# Designing a nanobody against dCTP deaminase

The target is dCTP deaminase (dUMP-forming), or possibly one domain of it: MLLSDRDLRAEISAGRLGIDPFDDSLVQPSSVDVRLDCMFRVFNNTRYTHIDPAQRQDELTSVVEPTKGDPFVLHPGEFVLGSTLEIFSLPGDLAGRLEGKSSLGRLGLLTHSTAGFIDPGFSGHITLELSNVANLPITLWPGMKIGQLCILKLTSPSEHPYGSSGVGSKYQGQRGPTPSRSYQNFIRST

The starting nanobody, numbered sequentially like the target, is: EVQLVESGGGLVQPGGSLRLSCAASGRTSSLNAMAWFRQAPGQEREFVAGINFIRKYILYADSVRGRFTNSRDNSKNTLYLQMNSLRAEDTAVYYCAATSSRIVSLYITASDLDYWGQGTLVTVSS

Predicted starting complex, target first:
Amino acid sequence: MLLSDRDLRAEISAGRLGIDPFDDSLVQPSSVDVRLDCMFRVFNNTRYTHIDPAQRQDELTSVVEPTKGDPFVLHPGEFVLGSTLEIFSLPGDLAGRLEGKSSLGRLGLLTHSTAGFIDPGFSGHITLELSNVANLPITLWPGMKIGQLCILKLTSPSEHPYGSSGVGSKYQGQRGPTPSRSYQNFIRST
Amino acid sequence: EVQLVESGGGLVQPGGSLRLSCAASGRTSSLNAMAWFRQAPGQEREFVAGINFIRKYILYADSVRGRFTNSRDNSKNTLYLQMNSLRAEDTAVYYCAATSSRIVSLYITASDLDYWGQGTLVTVSS
């Protein structure tokens, strides 16, 4: 079920599990560490009076990146979207679970607000949901280890992998920190 | 107080590249942010890219992310916009803008900016 370091390396070398760029030193006993990319999405407090999950609010967020040599400084109470440096590709019989790192969690950094489940067949960067729940600013350095990805073997391959027709997949092929597409859940079928 | 002069506009084919420059003069040490906006005929002025010198980040509009690169030459007080993979919809007058006001938010809007250049025309046409 859960892939060990041996299984992870085997799946990567066979080209079944895609990680780009891949750094072998990031493989852990039962996970692979993921790094933070330099691009973030910030919320525009001046464009909308509120967030409505049922509406397409294209100007709700904007992409930022720190200037060369500087970290992104996440202030107390701020919520931003980040991205993994790596692009992941999962075959139809492997699922993923994104976990935070306990050492960062102990500083008050949350790396996702919901379970970070990655469906079989997914391809793209993983969007991070970064929150500072401490009372001090947290420096986020591009390239830092920000989380870890656990890979789970399904008992059988998925019949309808992520991105296949009829599944309602919202984020297949995503690059960088990707804004919410929750409004698509409210589009009525006829 | 601060004068902004854009240069580098011109005619370019789709898929081509162009580099805009914005030279700042006057009391430039007080500037806290600089940005590029653009305006196509009959359209409202649109944010393109910016640099917040206080929070030390670069901001991009979604329409240009991955194609345009914003950078600054501190020694010359010059803001650059490297525009790659140009498309017909990038055709506009591009304006440089700046402010000495403190922008502590993570976003830059046109109302935040006190100083504006005259603009430089970019035409993307085959």
């Amino acid at each position: 079920m859960l892939l060990s370091d041996r299984d992870l390396r085997a799946e990567i070398s066979a080209g079944r599990l895609g990680i780009d760029p891949f750094d072998d030193s990031l493989v852990q006993p039962s996970s692979v560490d993921v790094r933070l990319d330099c691009m973030f999405r910030v919320f525009n407090n001046t464009r909308y009076t509120h967030i409505d999950p049922a509406q397409r609010q294209d100007e709700l967020t904007s992409v930022v990146e720190p200037t060369k040599g500087d970290p992104f400084v996440l202030h107390p109470g701020e919520f931003v979207l980040g991205s993994t440096l790596e692009i992941f590709s999962l075959p139809g019989d492997l699922a993923g679970r994104l976990e935070g790192k306990s050492s960062l969690g102990r500083l008050g950094l949350l790396t996702h607000s919901t379970a970070g489940f990655i469906d079989p067949g997914f391809s793209g960067h993983i969007t991070l949901e970064l929150s500072n729940v401490a009372n001090l600013p947290i420096t986020l350095w591009p390239g830092m280890k920000i989380g870890q990805l656990c890979i789970l073997k399904l008992t059988s391959p998925s019949e309808h992998p992520y991105g296949s027709s009829g599944v309602g997949s919202k984020y297949q092929g995503q690059r960088g920190p990707t804004p919410s597409r929750s409004y698509q859940n409210f589009i009525r079928s006829t | 107080e601060v004068q902004l002069v854009e240069s580098g506009g011109g005619l370019v084919q789709p898929g081509g590249s162009l580099r805009l420059s914005c030279a700042a003069s006057g009391r430039t040490s007080s500037l806290n942010a600089m940005a590029w906006f653009r305006q196509a005929p009959g359209q409202e002025r649109e944010f393109v890219a910016g640099i917040n010198f206080i929070r030390k980040y670069i901001l991009y509009a979604d329409s240009v992310r991955g194609r345009f690169t914003n950078s600054r030459d501190n020694s010359k007080n010059t803001l650059y916009l490297q525009m790659n993979s140009l498309r017909a919809e990038d055709t506009a007058v591009y304006y440089c803008a700046a402010t000495s006001s403190r922008i502590v938010s993570l976003y830059i809007t046109a109302s935040d900016l006190d100083y504006w250049g005259q603009g430089t025309l970019v035409t993307v046409s085959s």

Every structure and outcome here is computed by a predictive model, and no binding has been measured.

## The CDR2 strand and a CDR3 serine

The starting design is the first baseline. Its Ile58, in CDR2, makes a backbone hydrogen bond with target Glu65 and rests against target Thr67. Is I58V likely to make the binder stickier?

Result: No, predicted binding is about unchanged, and the baseline stays. Valine keeps the backbone bond and leans on Glu65 instead of Thr67, perhaps an even trade.

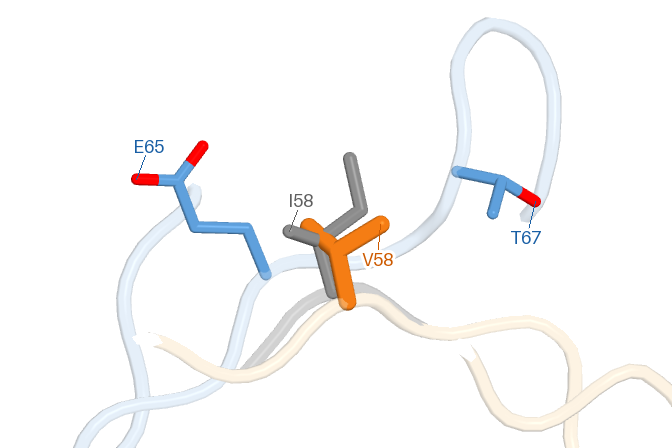
I58V beside target Glu65 and Thr67, with the old side chain gray, the new one orange and target residues blue. In every panel, a dashed line is a polar contact in that particular model; some don't hold up in repeat predictions, and the text doesn't count them.

Binder Ile51, also in CDR2, only grazes target Thr67. Should I51T be considered a gain-of-binding mutant?

Result: No, it is predicted to be neutral and is not kept. Threonine grazes the same residue, while binder Thr109 gains contact with target Thr46. Position 51 seems too peripheral for this polarity change to matter.

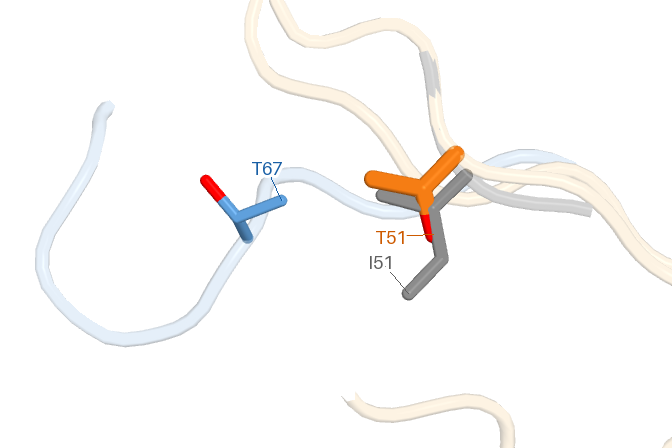
I51T beside target Thr67.

Binder Ser101, in CDR3, has no consistent contact with the target. Is S101N a predicted improvement over the baseline?

Result: Yes, it is an improvement and becomes the baseline. Asparagine makes no lasting contact either, so the contacts do not explain the gain.

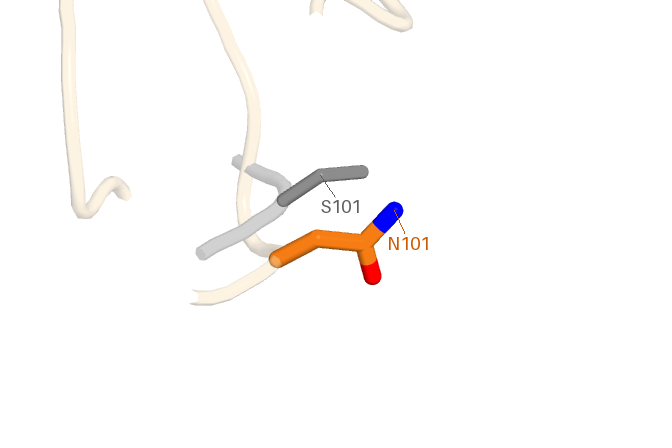
S101N, with no target residue close enough to draw.

Binder Tyr57, in CDR2, lies against target Val64. Would Y57H strengthen the binder's modelled grip?

Result: No, it stays roughly where it was, and tyrosine remains. Histidine still covers Val64, although binder Leu59 loses target Ser62. A smaller flat ring appears adequate here.

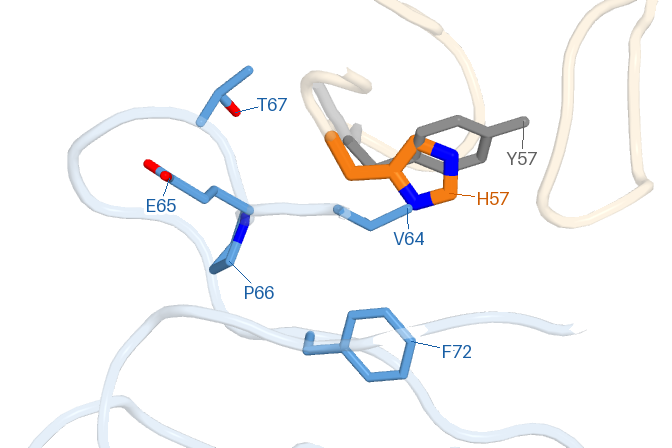
Y57H among target Val64, Glu65, Pro66, Thr67 and Phe72.

## CDR3 at the target's asparagine loop

In the baseline, binder Tyr107 lies along target Asn44, Asn45 and Thr46 and hydrogen-bonds to Asn45. Is Y107K likely to make the binder stickier?

Result: No, it is likely far less sticky and is dropped. Lysine merely brushes Asn44 and Thr46, and binder Arg55 loses its hold on target Val73, His75 and Glu78. A long, charged side chain probably settles poorly against these neutral polar residues.

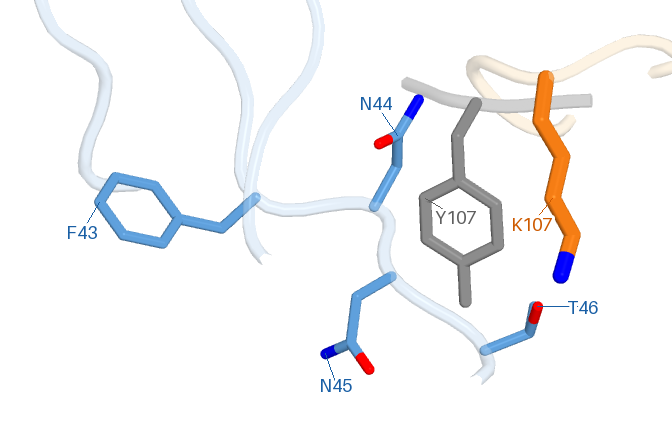
Y107K beside target Phe43, Asn44, Asn45 and Thr46.

Should Y107L, replacing that same loop-bound tyrosine, be considered a gain-of-binding mutant?

Result: No, it is predicted to lose binding, so tyrosine stays. Leucine touches only target Asn44. Binder Tyr57 gains target Phe72, but binder Arg55 loses the same partners as before. Leucine's side chain cannot hydrogen-bond, a likely drawback against this loop.

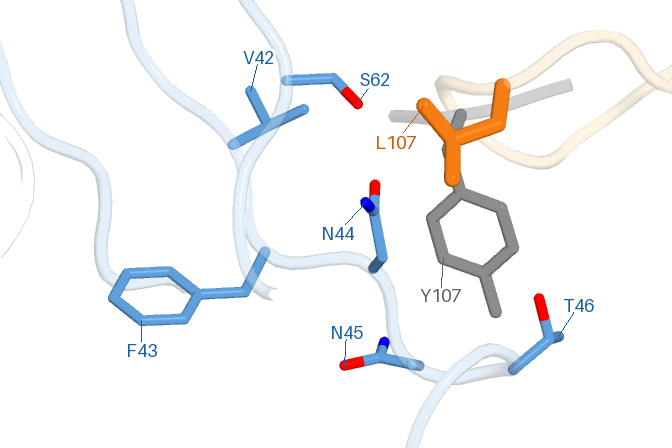
Y107L near target Val42, Asn44, Asn45, Thr46 and Ser62.

## CDR2 along the target's strand

Binder Leu59 sits against target Ser62 and Val64. Is L59Y a predicted improvement over the baseline?

Result: No, it is a step backward and is discarded. Tyrosine keeps only Val64. Binder Tyr57 reaches target Phe72 and binder Arg65 hydrogen-bonds to the backbone of target Arg175, but binder Arg55 loses target Val73, His75 and Glu78. The ring may fit poorly enough to shift CDR2.

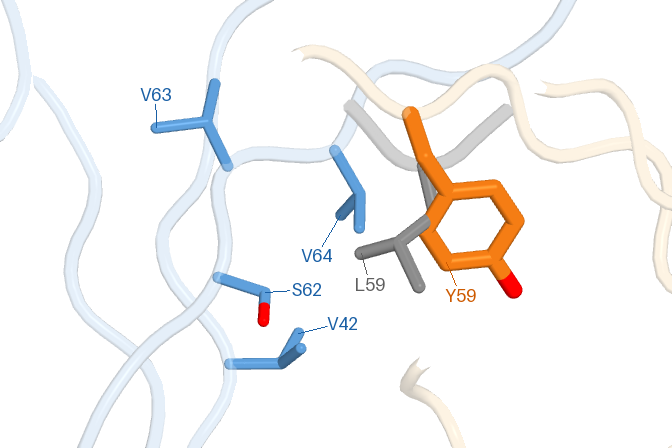
L59Y beside target Val42, Ser62, Val63 and Val64.

Would L59F, at the same leucine over target Ser62 and Val64, strengthen the modelled grip?

Result: No, it weakens the grip, and leucine stays. Phenylalanine also keeps only Val64. Binder Tyr57 leaves Val64 for target Phe72 and the backbone of target Val73, while binder Arg55 loses Val73 and target His75. This points to the ring, more than tyrosine's hydroxyl, as the problem.

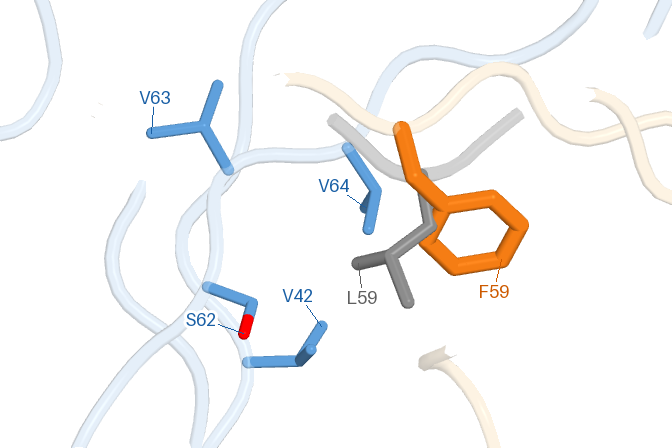
L59F beside target Val42, Ser62, Val63 and Val64.

Binder Ile58 still pairs with the backbone of target Glu65 and touches target Thr67. Is I58W likely to make the binder stickier?

Result: Yes, it is likely stickier, and the baseline becomes I58W/S101N. Tryptophan keeps these contacts. Binder Tyr57 gains target Phe72, while binder Leu106 loses it and binder Leu59 loses target Ser62. The broad ring may cover more surface near Thr67 than isoleucine or valine can.

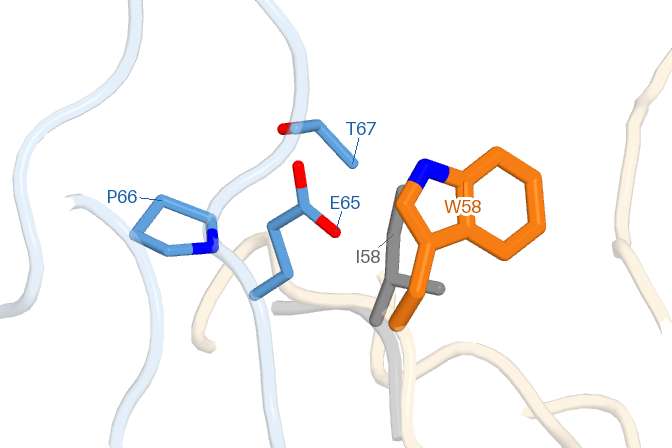
I58W beside target Glu65, Pro66 and Thr67.

## CDR3 around target Val42 and Asn44

Binder Leu106, in CDR3, now nestles against target Val42 and Glu78. Should L106W be considered a gain-of-binding mutant?

Result: No, it is predicted to lose binding and is set aside. Tryptophan keeps Val42 but not Glu78, and binder Arg55 loses target His75. The site may be too tight for so large a ring.

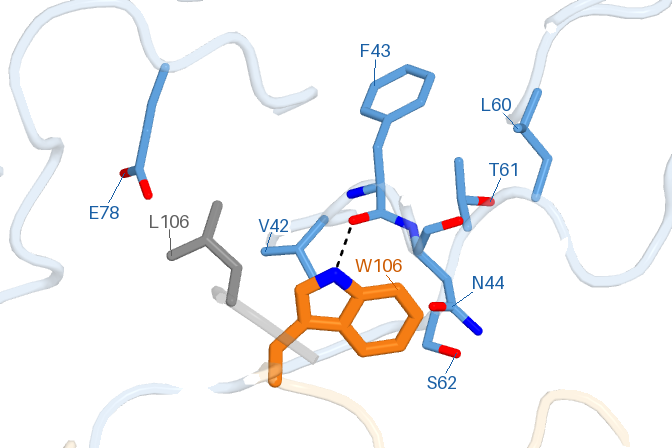
L106W near target Val42, Phe43, Asn44, Ser62 and Glu78.

In the current baseline, binder Tyr107 touches target Asn44 and Ser62. Is Y107T a predicted improvement?

Result: Yes, it is an improvement, and the baseline becomes I58W/S101N/Y107T. Threonine sits against Asn44 and hydrogen-bonds to it. A short, neutral side chain with a hydroxyl plausibly suits this loop better than lysine or leucine, though those were tested on an earlier baseline.

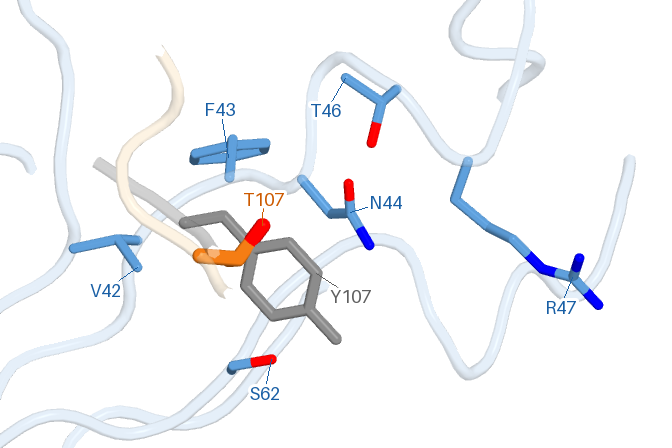
Y107T near target Val42, Phe43, Asn44, Thr46 and Ser62.

## The target's hydrophobic patch: Val42, Val64 and Phe72

Binder Tyr57 now spans target Val64 and Phe72. Would Y57N strengthen the modelled grip?

Result: No, it weakens the grip and is dropped. Asparagine keeps only Val64, and binder Leu106 picks up Phe72. Binder Arg65 loses target Met39, and binder Thr107 loses its hydrogen bond to target Asn44. A small amide probably covers this nonpolar surface less well than a ring.

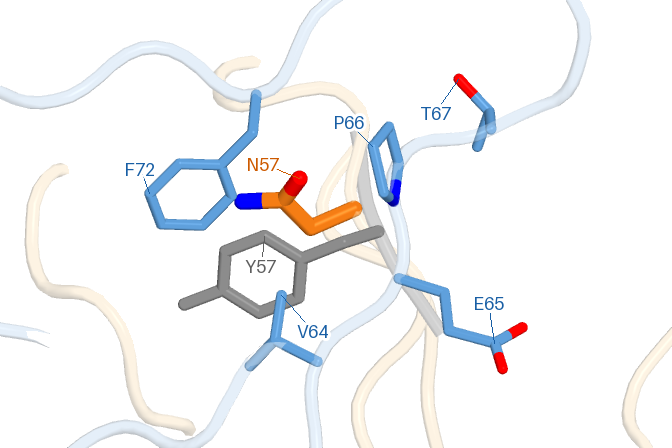
Y57N among target Val64, Glu65, Pro66, Thr67 and Phe72.

Binder Leu59 now touches only target Val64. Is L59I likely to make the binder stickier?

Result: No, predicted binding is about the same, so leucine remains. Isoleucine keeps Val64, and binder Ile51 settles against target Thr67. Similarly sized aliphatic side chains seem interchangeable here.

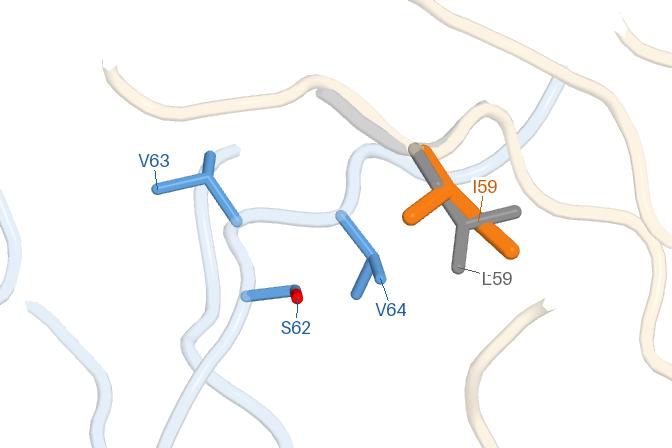
L59I beside target Ser62, Val63 and Val64.

On this newer baseline, with binder Leu59 against target Val64, should L59F be considered a gain-of-binding mutant?

Result: No, it shows a large predicted loss and is discarded. Phenylalanine keeps Val64, and binder Ile51 closes on target Thr67. These contacts do not explain the drop, but it matches the earlier results for rings at 59.

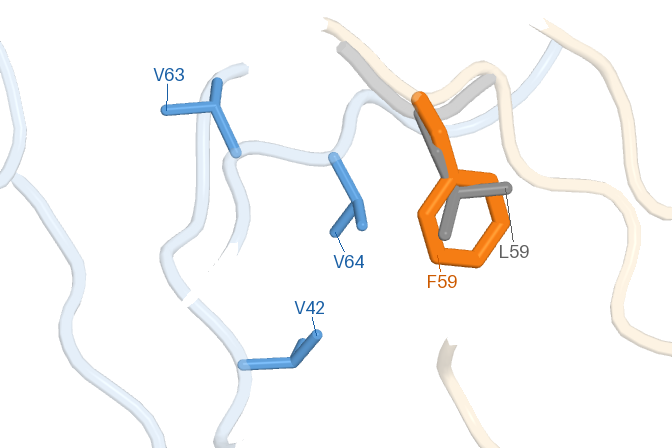
L59F beside target Val42, Val63 and Val64.

Binder Leu106 still lies against target Val42 and Glu78. Is L106Y a predicted improvement over the baseline?

Result: No, it is a large step backward, and leucine stays. Tyrosine keeps Val42 and hydrogen-bonds to Glu78. Binder Ile51 gains contact with target Thr67, but binder Tyr57 loses target Phe72. As with tryptophan, bulk may disturb the neighbors, apparently outweighing the new hydrogen bond.

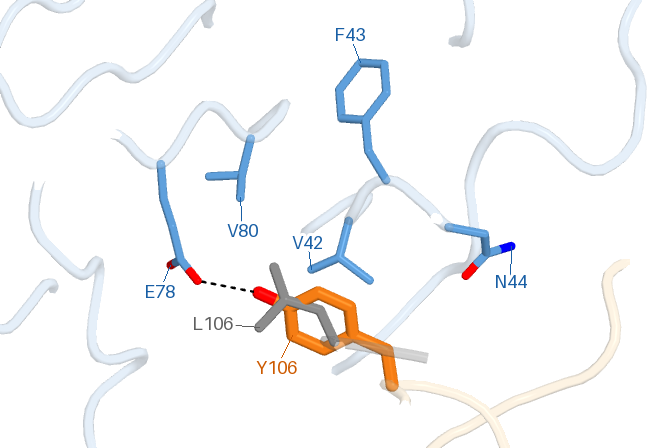
L106Y near target Val42, Phe43, Asn44, Glu78 and Val80.

Binder Tyr57 still covers target Val64 and Phe72. Would Y57Q strengthen the modelled grip?

Result: No, it weakens the grip greatly and is not kept. Glutamine reaches the same residues, and binder Lys56 gains a salt bridge to target Asp70, but binder Thr107 loses its hydrogen bond to target Asn44. A flexible amide seems a poor substitute for a ring, though the contacts hardly explain so large a loss.

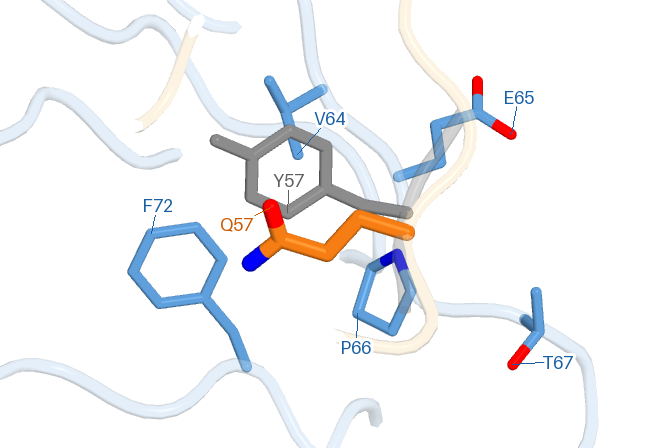
Y57Q among target Val64, Glu65, Pro66, Thr67 and Phe72.

## What this target wants from a binder

The best design is I58W/S101N/Y107T, predicted to bind far better than the start through a confidently modelled interface: EVQLVESGGGLVQPGGSLRLSCAASGRTSSLNAMAWFRQAPGQEREFVAGINFIRKYWLYADSVRGRFTNSRDNSKNTLYLQMNSLRAEDTAVYYCAATSNRIVSLTITASDLDYWGQGTLVTVSS

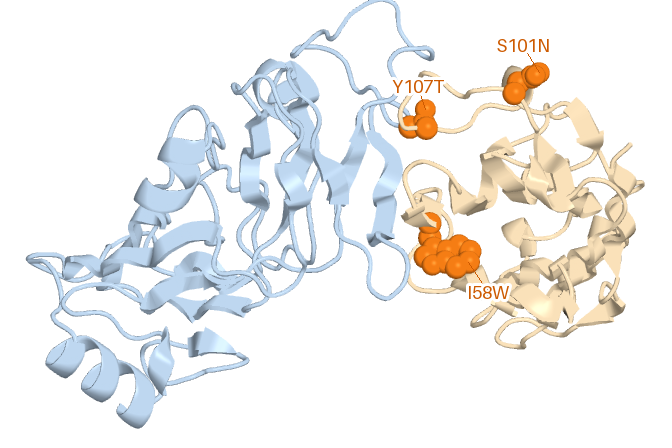
The final complex, with the target pale blue, the binder pale orange and the side chains that differ from the start as orange spheres.

The predictions favor a binder whose Lys56, Trp58 and Tyr60 pair through their backbones with target Thr67, Glu65 and Val63. Binder Arg55 forms a salt bridge with target Glu78 and also holds Val73 and His75, while framework Asp62 forms one with target Arg41. Neither binder residue was edited, but Arg55 loses contacts in several mutants predicted to be weaker.

Among binder side chains, the predictions favor a ring at 57 over target Val64 and Phe72, tryptophan at 58 by target Thr67, and leucine or isoleucine at 59 on Val64. In CDR3 they favor leucine at 106 against target Val42, threonine at 107 bonded to target Asn44, and, for no evident reason, asparagine at 101. They argue against amides at 57, aromatic rings at 59 or 106, and lysine or leucine at 107.